# Nanobody replacements at the surface of a dynein light chain

Target, a dynein light chain from Strongyloidea: MNFASRRKMSARRRESRRWRDPLEKALRPENILLKETNASKAKASDAILLLGRAIEECGIENEIATFLKKKFDEKHGDTWQCIVGRNFGMHLDCVEFIHMYISKISILLFRC

Starting binder, a 121-residue nanobody: QVQLVESGGGLVQAGGSLRLSCTASGYTSSLLKMAWYRQAPGKERELVAAIYRNGVIIYADSVKGRFTISRDNTKNTVSLQMDSLKPEDTAVYYCNALTLDEDSDDPVNFWGQGTQVTVSS

The predicted pose of the binder on its target:
């Protein structure tokens, strides 16, 4: 049985995820890579755990970004921003950032 | 090729303690994370604790304050000290290590064989 709160339809839920392309197997929480951060270890730990939850619960990249931003605002104060995507360039002067990868998806969670 | 060897599982009374150990051998200089996962019968495998190369440590909420992950860099060993054990901690515990494929940058996970932890009430 899933630890998630859903009515335990884990097989149906997994098969109904929007991410049904060949990379779906690689989109598992154990594959989260912490690339770089200047945030505290506690915040980085929270981000990794929350990304793991987002991957299991969300179906598309902007849902992941919204999920992470909202949870971080709730726990760590306003105002966090989150970019999720596969190929983007960036240059940011930020107070705090946490840069993660899962497979070829980049997740940047930051506060300026 | 990384190989993981686990030890320390067993049967213990509720409230007791166990210490799991996992030693990595082979090419270990590029390990980005070492972790413990667990899987109870009929449940999905779940993260218990992880330690990243830069020193970030994560714990599942269900084990915070009771479990402690640590790393001995001189022996390439990760350990999980499990205190205040509960029957719901009963599971097969797996050691995990994460690296990247040098050519593709794809994640490569290595897993141990698993060690049974049984907590009786």
């Amino acid at each position: 049985m899933n630890f998630a709160s859903r009515r335990k339809m884990s097989a149906r839920r997994r098969e109904s995820r929007r991410w049904r392309d060949p990379l779906e197997k690689a989109l598992r929480p154990e594959n989260i890579l912490l690339k770089e951060t200047n945030a505290s270890k506690a915040k980085a730990s929270d981000a990794i755990l929350l990304l793991g939850r987002a991957i299991e619960e969300c179906g598309i990249e902007n849902e992941i970004a919204t999920f992470l931003k909202k949870k971080f605002d709730e726990k760590h104060g306003d105002t966090w921003q989150c970019i999720v995507g596969r190929n983007f360039g960036m240059h940011l002067d930020c107070v705090e950032f946490i840069h993660m990868y899962i497979s070829k998806i980049s997740i940047l969670l930051f506060r300026c | 090729q990384v190989q993981l060897v686990e030890s320390g599982g067993g049967l213990v009374q509720a409230g007791g303690s166990l210490r799991l150990s996992c030693t990595a051998s082979g090419y270990t200089s590029s390990l980005l994370k070492m972790a413990w996962y667990r899987q109870a019968p009929g449940k999905e495998r779940e993260l218990v604790a992880a330690i990243y190369r830069n020193g970030v440590i994560i714990y599942a909420d269900s084990v915070k304050g009771r479990f402690t992950i640590s790393r001995d860099n001189t022996k390439n060993t990760v350990s999980l000290q499990m205190d205040s054990l509960k029957p719901e901690d009963t599971a097969v515990y797996y050691c995990n290590a994460l690296t990247l494929d040098e050519d593709s940058d794809d994640p490569v996970n290595f897993w141990g064989q698993g060690t049974q932890v049984t907590v009786s009430s």

The site combined a helical face of the target (Lys41, Ala44, Ser45, Ile48, Leu49), a stretch running from Glu30 into the Leu33–Thr37 strand, and neighbouring Tyr101, Ser103 and Lys104. Initially, the binder's CDR2 loop lay against the helix and strand, while CDR1, CDR3 and framework residues gathered around target residues 30–33. Numbering is sequential along each chain and follows no antibody scheme.

All structures and effects here were computed, not measured, and real binding may differ. Each mutant was compared with its parent, the best design up to that point.

## Ile57Asn/Ile58Asp

This mutant ranked far lower and had no reliable pose. In the parent, binder Ile57 hydrogen-bonded through its backbone to target Ser45, and Ile58 rested on target Ser45, Ile48 and Leu49. Burying aspartate against that largely hydrophobic patch was probably costly, though Asn57 may have contributed.

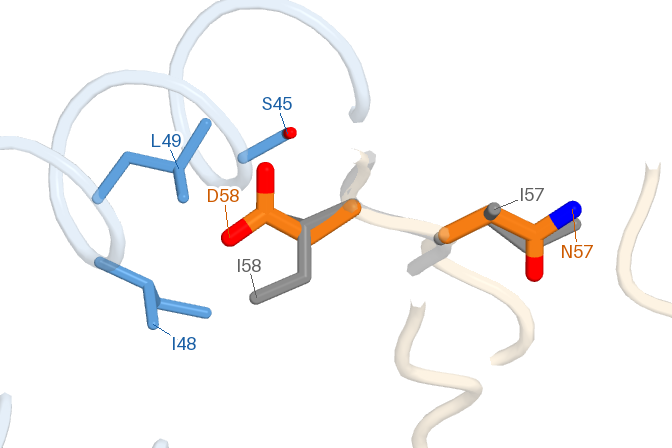
Ile57Asn/Ile58Asp overlaid on the parent's pose near target Ser45, Ile48 and Leu49, with old side chains gray, new ones orange and target residues blue. Each close-up shows one of several predicted models, with close polar atoms joined by dashes; the text follows the consensus of the predictions, so the two can differ.

## Lys33Ala/Ile58Thr

The pair was expected to hurt, and its placement was uncertain. Alanine could not reproduce the hydrogen bond from CDR1 Lys33 to the target's Glu30 backbone, and threonine offered the helix less nonpolar surface. Either could have mattered.

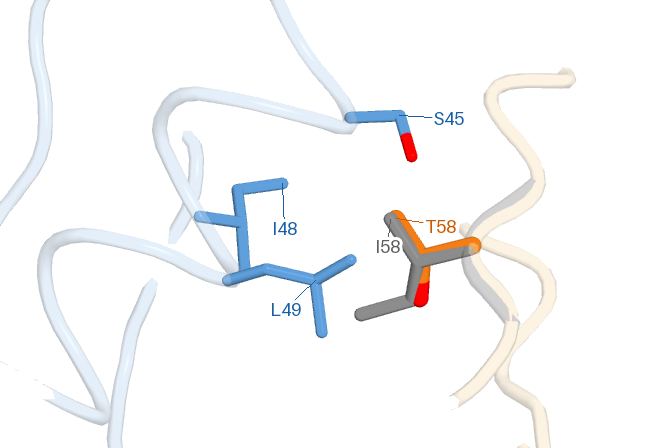
Ile58Thr overlaid on the parent's pose beside target Ser45, Ile48 and Leu49.

## Arg53Lys/Leu98Ala

These replacements brought a large predicted gain and formed the new parent. Position 53 in CDR2 had no consistent contact either way. In CDR3, Leu98 had only grazed target Glu30 and Ile32, whereas Ala98 met target Leu33 in a shifted pose.

Binder Lys33 also reached target Leu33, and framework Tyr37 bonded to the target's Glu30 backbone, although binder Arg45 lost its salt bridge and Ile57 its backbone bond. The smaller alanine may have let the surfaces settle differently, but it was not tested alone.

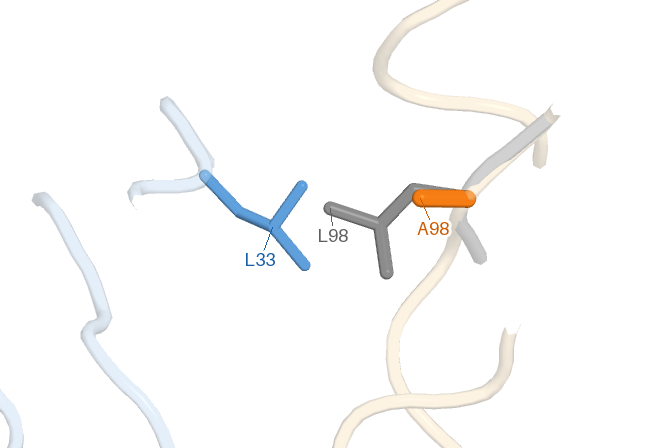
Leu98Ala beside target Leu33, with the parent overlaid on the mutant's pose.

## Leu32Met/Tyr52Leu

A large predicted loss followed, with no dependable pose. Binder Leu32 had touched target Lys35, while Tyr52 covered target Leu33, Leu34 and Ile48 and bonded to the Ile32 backbone. Leucine kept the hydrophobic character at 52 but perhaps could not stand in for a broad, flat ring.

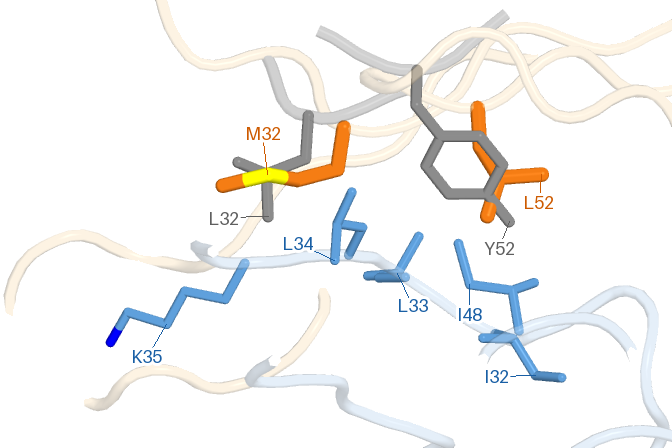
Leu32Met/Tyr52Leu among target Ile32, Leu33, Leu34, Lys35 and Ile48.

## Tyr52Trp/Leu100Ile

The mutant ranked lower. Binder Trp52 kept the backbone bond and the contact with target Ile48, but traded target Leu33 and Leu34 for Glu30 and Ile32. Ile100 in CDR3 retained leucine's partners, target Leu33, Lys35 and Tyr101. The salt bridge from binder Asp105 to target Lys35 disappeared, as did binder Tyr37's hydrogen bond. The larger ring may have disturbed the fit.

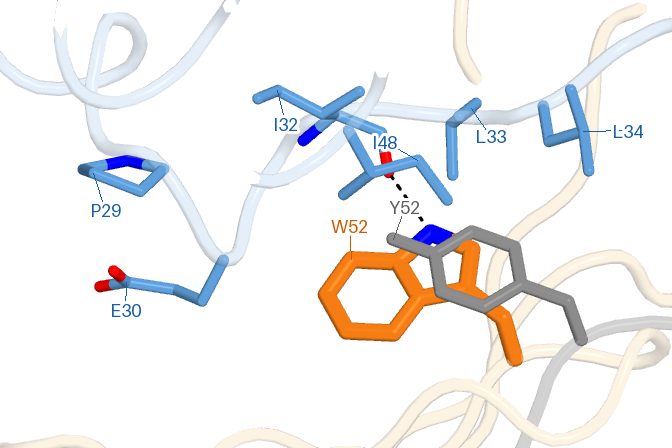
Tyr52Trp near target Glu30, Ile32, Leu33, Leu34 and Ile48.

## Gly55Asp/Leu100Tyr/Asp106Leu

This combination was expected to help and was carried forward. Binder Asp55, like glycine, only brushed target Lys41. Tyr100 stayed on target Leu33 and Tyr101 but left Lys35, and Leu106 lay against target Lys104 without the former salt bridge.

Elsewhere, binder Lys53 and Asn54 gained hydrogen bonds to the target backbone at Lys35 and Thr37, while Tyr52 lost its own. Better pairing of CDR2 with the strand may have outweighed the losses.

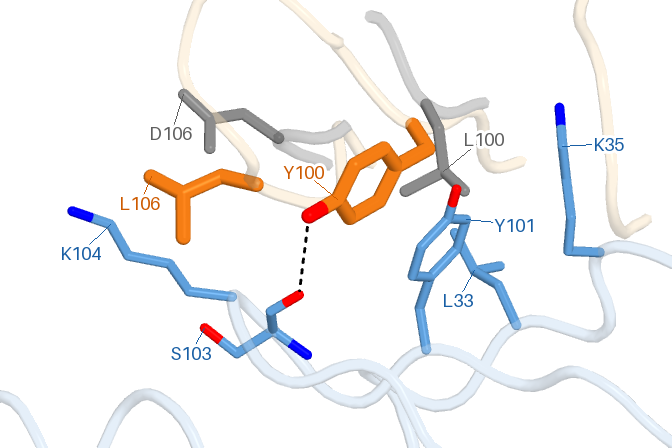
Leu100Tyr/Asp106Leu with target Leu33, Lys35, Tyr101, Ser103 and Lys104.

## Leu32Glu/Met34Leu/Asn54Gln/Ile58Thr

Together these ranked higher and became the parent. Binder Glu32 touched target Leu33, as leucine had, and binder position 34 still made no lasting contact. The longer Gln54 kept the bond to target Thr37's backbone and added packing on that residue. Binder Ile57 regained its bond to target Ser45.

Thr58, branched like isoleucine, preserved all the helix contacts. Its success here suggested that the earlier Lys33Ala/Ile58Thr loss owed more to removing lysine, though the background had changed.

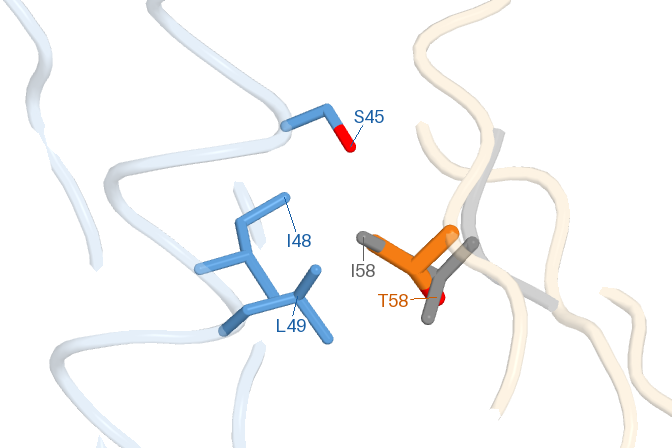
Ile58Thr against target Ser45, Ile48 and Leu49.

## Val56Asn/Ile57Ser/Asp105Tyr/Leu106Tyr

The set was expected to hurt badly, and no convincing pose emerged. Binder Val56 had nestled among target Leu34, Lys41, Ala44 and Ser45, a spot probably ill suited to a polar amide. Ile57 had bonded through its backbone. The new tyrosines also added bulk where CDR3 approached target Ser103 and Lys104, so the cause remained open.

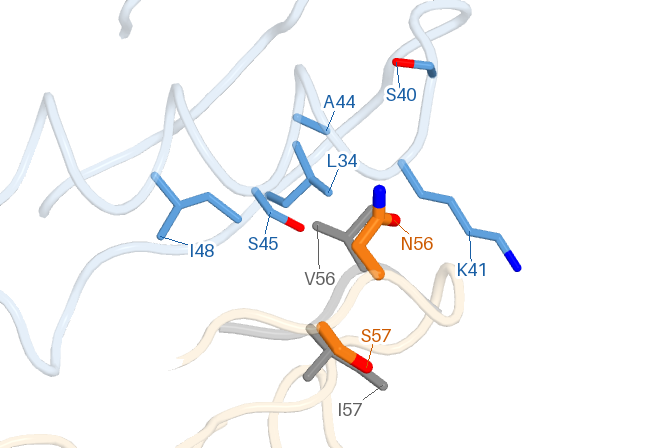
Val56Asn/Ile57Ser near target Leu34, Lys41, Ala44, Ser45 and Ile48.

## Ile57Ser/Thr58Ser/Tyr100Phe

This mutant ranked far below its parent. Binder Ser57 kept the backbone bond, and Phe100 kept tyrosine's contacts while adding target Lys35. Ser58, however, held only target Leu49, losing Ser45 and Ile48, and binder Gln54 switched its bond from target Thr37 to Leu34. Threonine's methyl group may have been needed to fill the space against the helix.

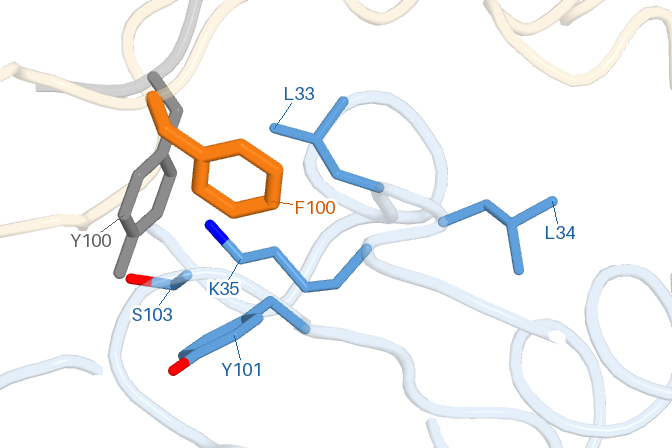
Tyr100Phe with target Leu33, Lys35, Tyr101 and Ser103.

## Tyr52Arg/Thr58Gly/Asp105Glu

The predicted loss was large, and the binder could not be placed with confidence. Arg52 brought charge to the position covering target Leu33, Leu34 and Ile48, while Gly58 removed a side chain from the helix. Both seemed likelier causes than lengthening binder Asp105, which had little contact.

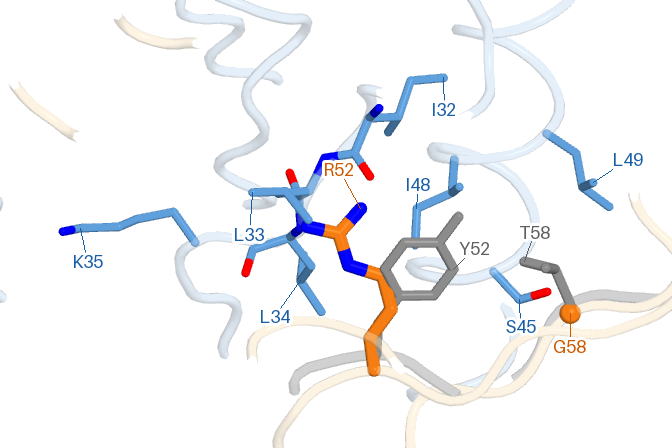
Tyr52Arg/Thr58Gly overlaid on the parent's pose near target Leu33, Leu34, Ser45, Ile48 and Leu49.

## Lys33Phe/Thr58Phe/Tyr100Trp

These aromatic replacements ranked lower, in a different pose. Binder Phe33 lay on target Ser45 and Ile48, with lysine's bond to Glu30 gone. Phe58 moved from the helix to target Leu34, and Trp100 left target Leu33 and Tyr101 for Leu50 and Arg53. The original arrangement apparently could not accommodate all these rings.

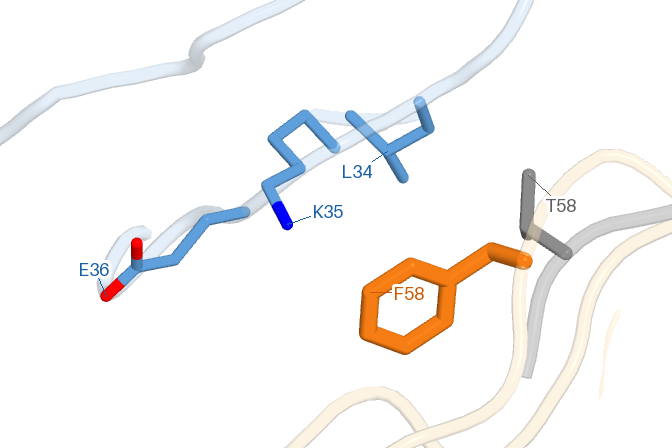
Thr58Phe near target Leu34, Lys35 and Glu36, with the parent overlaid on the mutant's pose.

## Ile57Tyr/Ser104Thr

The ranking was essentially unchanged, so the parent stayed. Binder Tyr57 kept the bond to target Ser45, as might be expected of a contact made by the main chain. Thr104, like serine, merely skimmed target Lys104. New contacts from binder Arg45 and Asn109 to target Glu30 brought no net benefit.

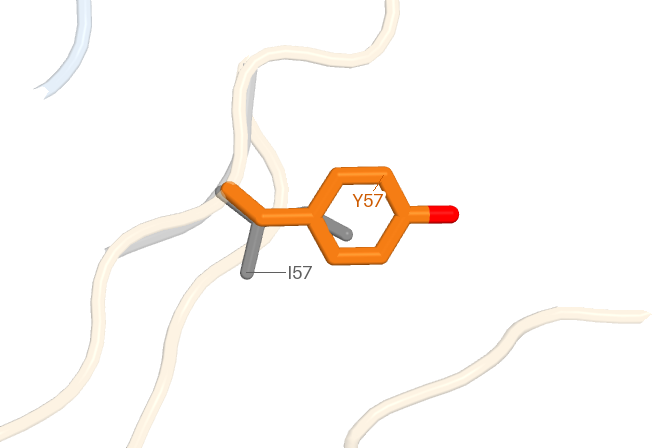
Ile57Tyr, with no target residue near enough to be drawn.

## Ser104Ile/Pro107Ala/Asn109Lys

This CDR3 mutant ranked about level and was not kept. Binder Ile104 remained peripheral, and Lys109 preserved the hydrogen bond to target Asn31. Ala107 only grazed target Asn31 and Leu33, where proline had packed, and left Ser103. A new bond from binder Glu32 to target Tyr101 may have compensated.

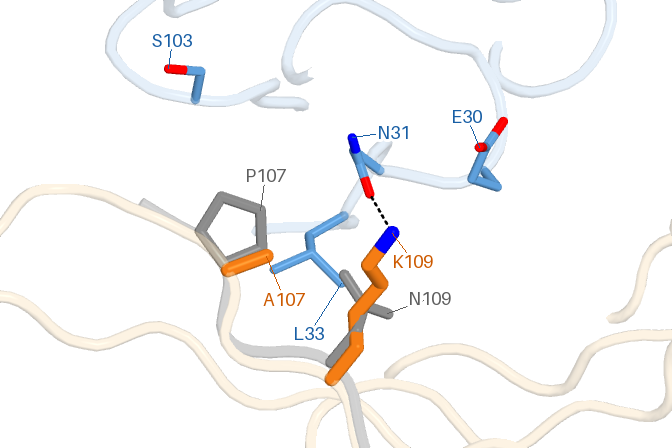
Pro107Ala/Asn109Lys near target Glu30, Asn31, Leu33 and Ser103.

## Tyr52Phe/Glu102Tyr

Neither a gain nor a loss was predicted, and the parent remained. Binder Phe52 covered target Leu33, Leu34 and Ile48 just as tyrosine had, suggesting that the hydroxyl was dispensable by this stage. Tyr102 in CDR3 scarcely reached target Lys35, where glutamate had made no regular contact.

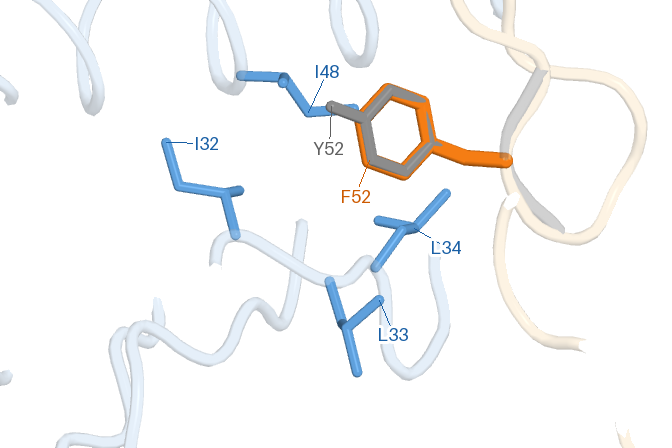
Tyr52Phe with target Ile32, Leu33, Leu34 and Ile48.

## Tyr52Asn/Gln54Pro/Val56Ile/Pro107Arg

These replacements were expected to hurt greatly. Binder Asn52 lost target Leu33, and Pro54, lacking any hydrogen-bond donor, let go of target Thr37. Ile56 kept valine's contacts, but Thr58 stopped packing against target Ser45 and Ile48. Arg107 bonded to the target backbone at Asn31 and Ser103, and binder Asp55 formed a salt bridge with target Lys41. These polar additions apparently could not offset the loosened CDR2.

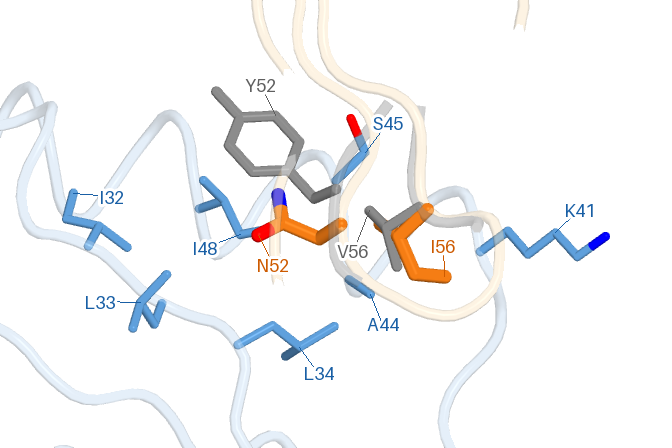
Tyr52Asn/Val56Ile among target Leu33, Leu34, Lys41, Ala44, Ser45 and Ile48.

## Pro107Val/Asn109His

The pair gave a predicted gain and was kept. Binder Val107 held target Asn31 and Leu33 but released Ser103. His109 retained the bond to target Asn31 and added packing on Glu30.

Binder Glu32 bonded to target Tyr101, Tyr100 moved from target Leu33 to Ser103, and Asp105 made a backbone bond to target Ser103 as Leu106 withdrew. Removing proline may have let CDR3 resettle, with valine preserving packing that alanine had lost, though neither replacement was isolated.

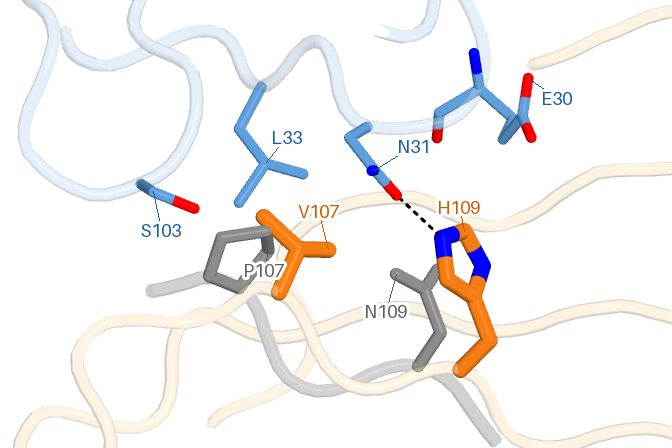
Pro107Val/Asn109His near target Glu30, Asn31, Leu33 and Ser103.

## The resulting nanobody

The best design overall was that last mutant: QVQLVESGGGLVQAGGSLRLSCTASGYTSSLEKLAWYRQAPGKERELVAAIYKQDVITYADSVKGRFTISRDNTKNTVSLQMDSLKPEDTAVYYCNAATYDEDSDLVVHFWGQGTQVTVSS

It ranked far above the start, with a confidently predicted interface, and carried Leu32Glu/Met34Leu/Arg53Lys/Asn54Gln/Gly55Asp/Ile58Thr/Leu98Ala/Leu100Tyr/Asp106Leu/Pro107Val/Asn109His.

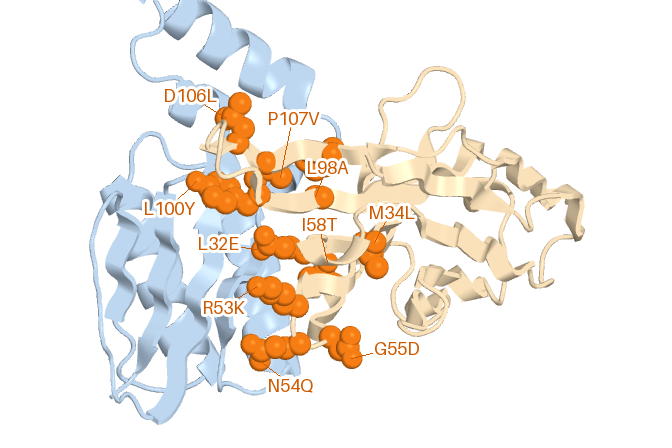
The final complex, with the target pale blue, the binder pale orange and side chains differing from the start as orange spheres.

## What the target wanted from a binder

The predictions favored a CDR2 fitted closely to the target's hydrophobic strand and helix. That meant tyrosine or phenylalanine at binder position 52 over target Leu33, Leu34 and Ile48, a compact nonpolar residue such as valine at 56, and branched threonine or isoleucine at 58. Gln54 bonded to the target's Thr37 backbone, while position 57 worked through its main chain and accepted tyrosine.

Around this core, the favored design placed binder Lys33 on the target's Glu30 backbone, Glu32 and Tyr100 on target Tyr101, and Asp105 in a salt bridge with target Lys104. Val107 and His109 covered target Glu30, Asn31 and Leu33, and a small residue at 98 accompanied the large predicted gain.

Since replacements always came in groups, the warnings are inferences. The predictions argued against nonaromatic or oversized residues at binder position 52, proline at 54, a polar residue at 56, charged, tiny or bulky residues at 58, and removal of Lys33. Extra polar contacts did not rescue a design whose CDR2 packing had weakened.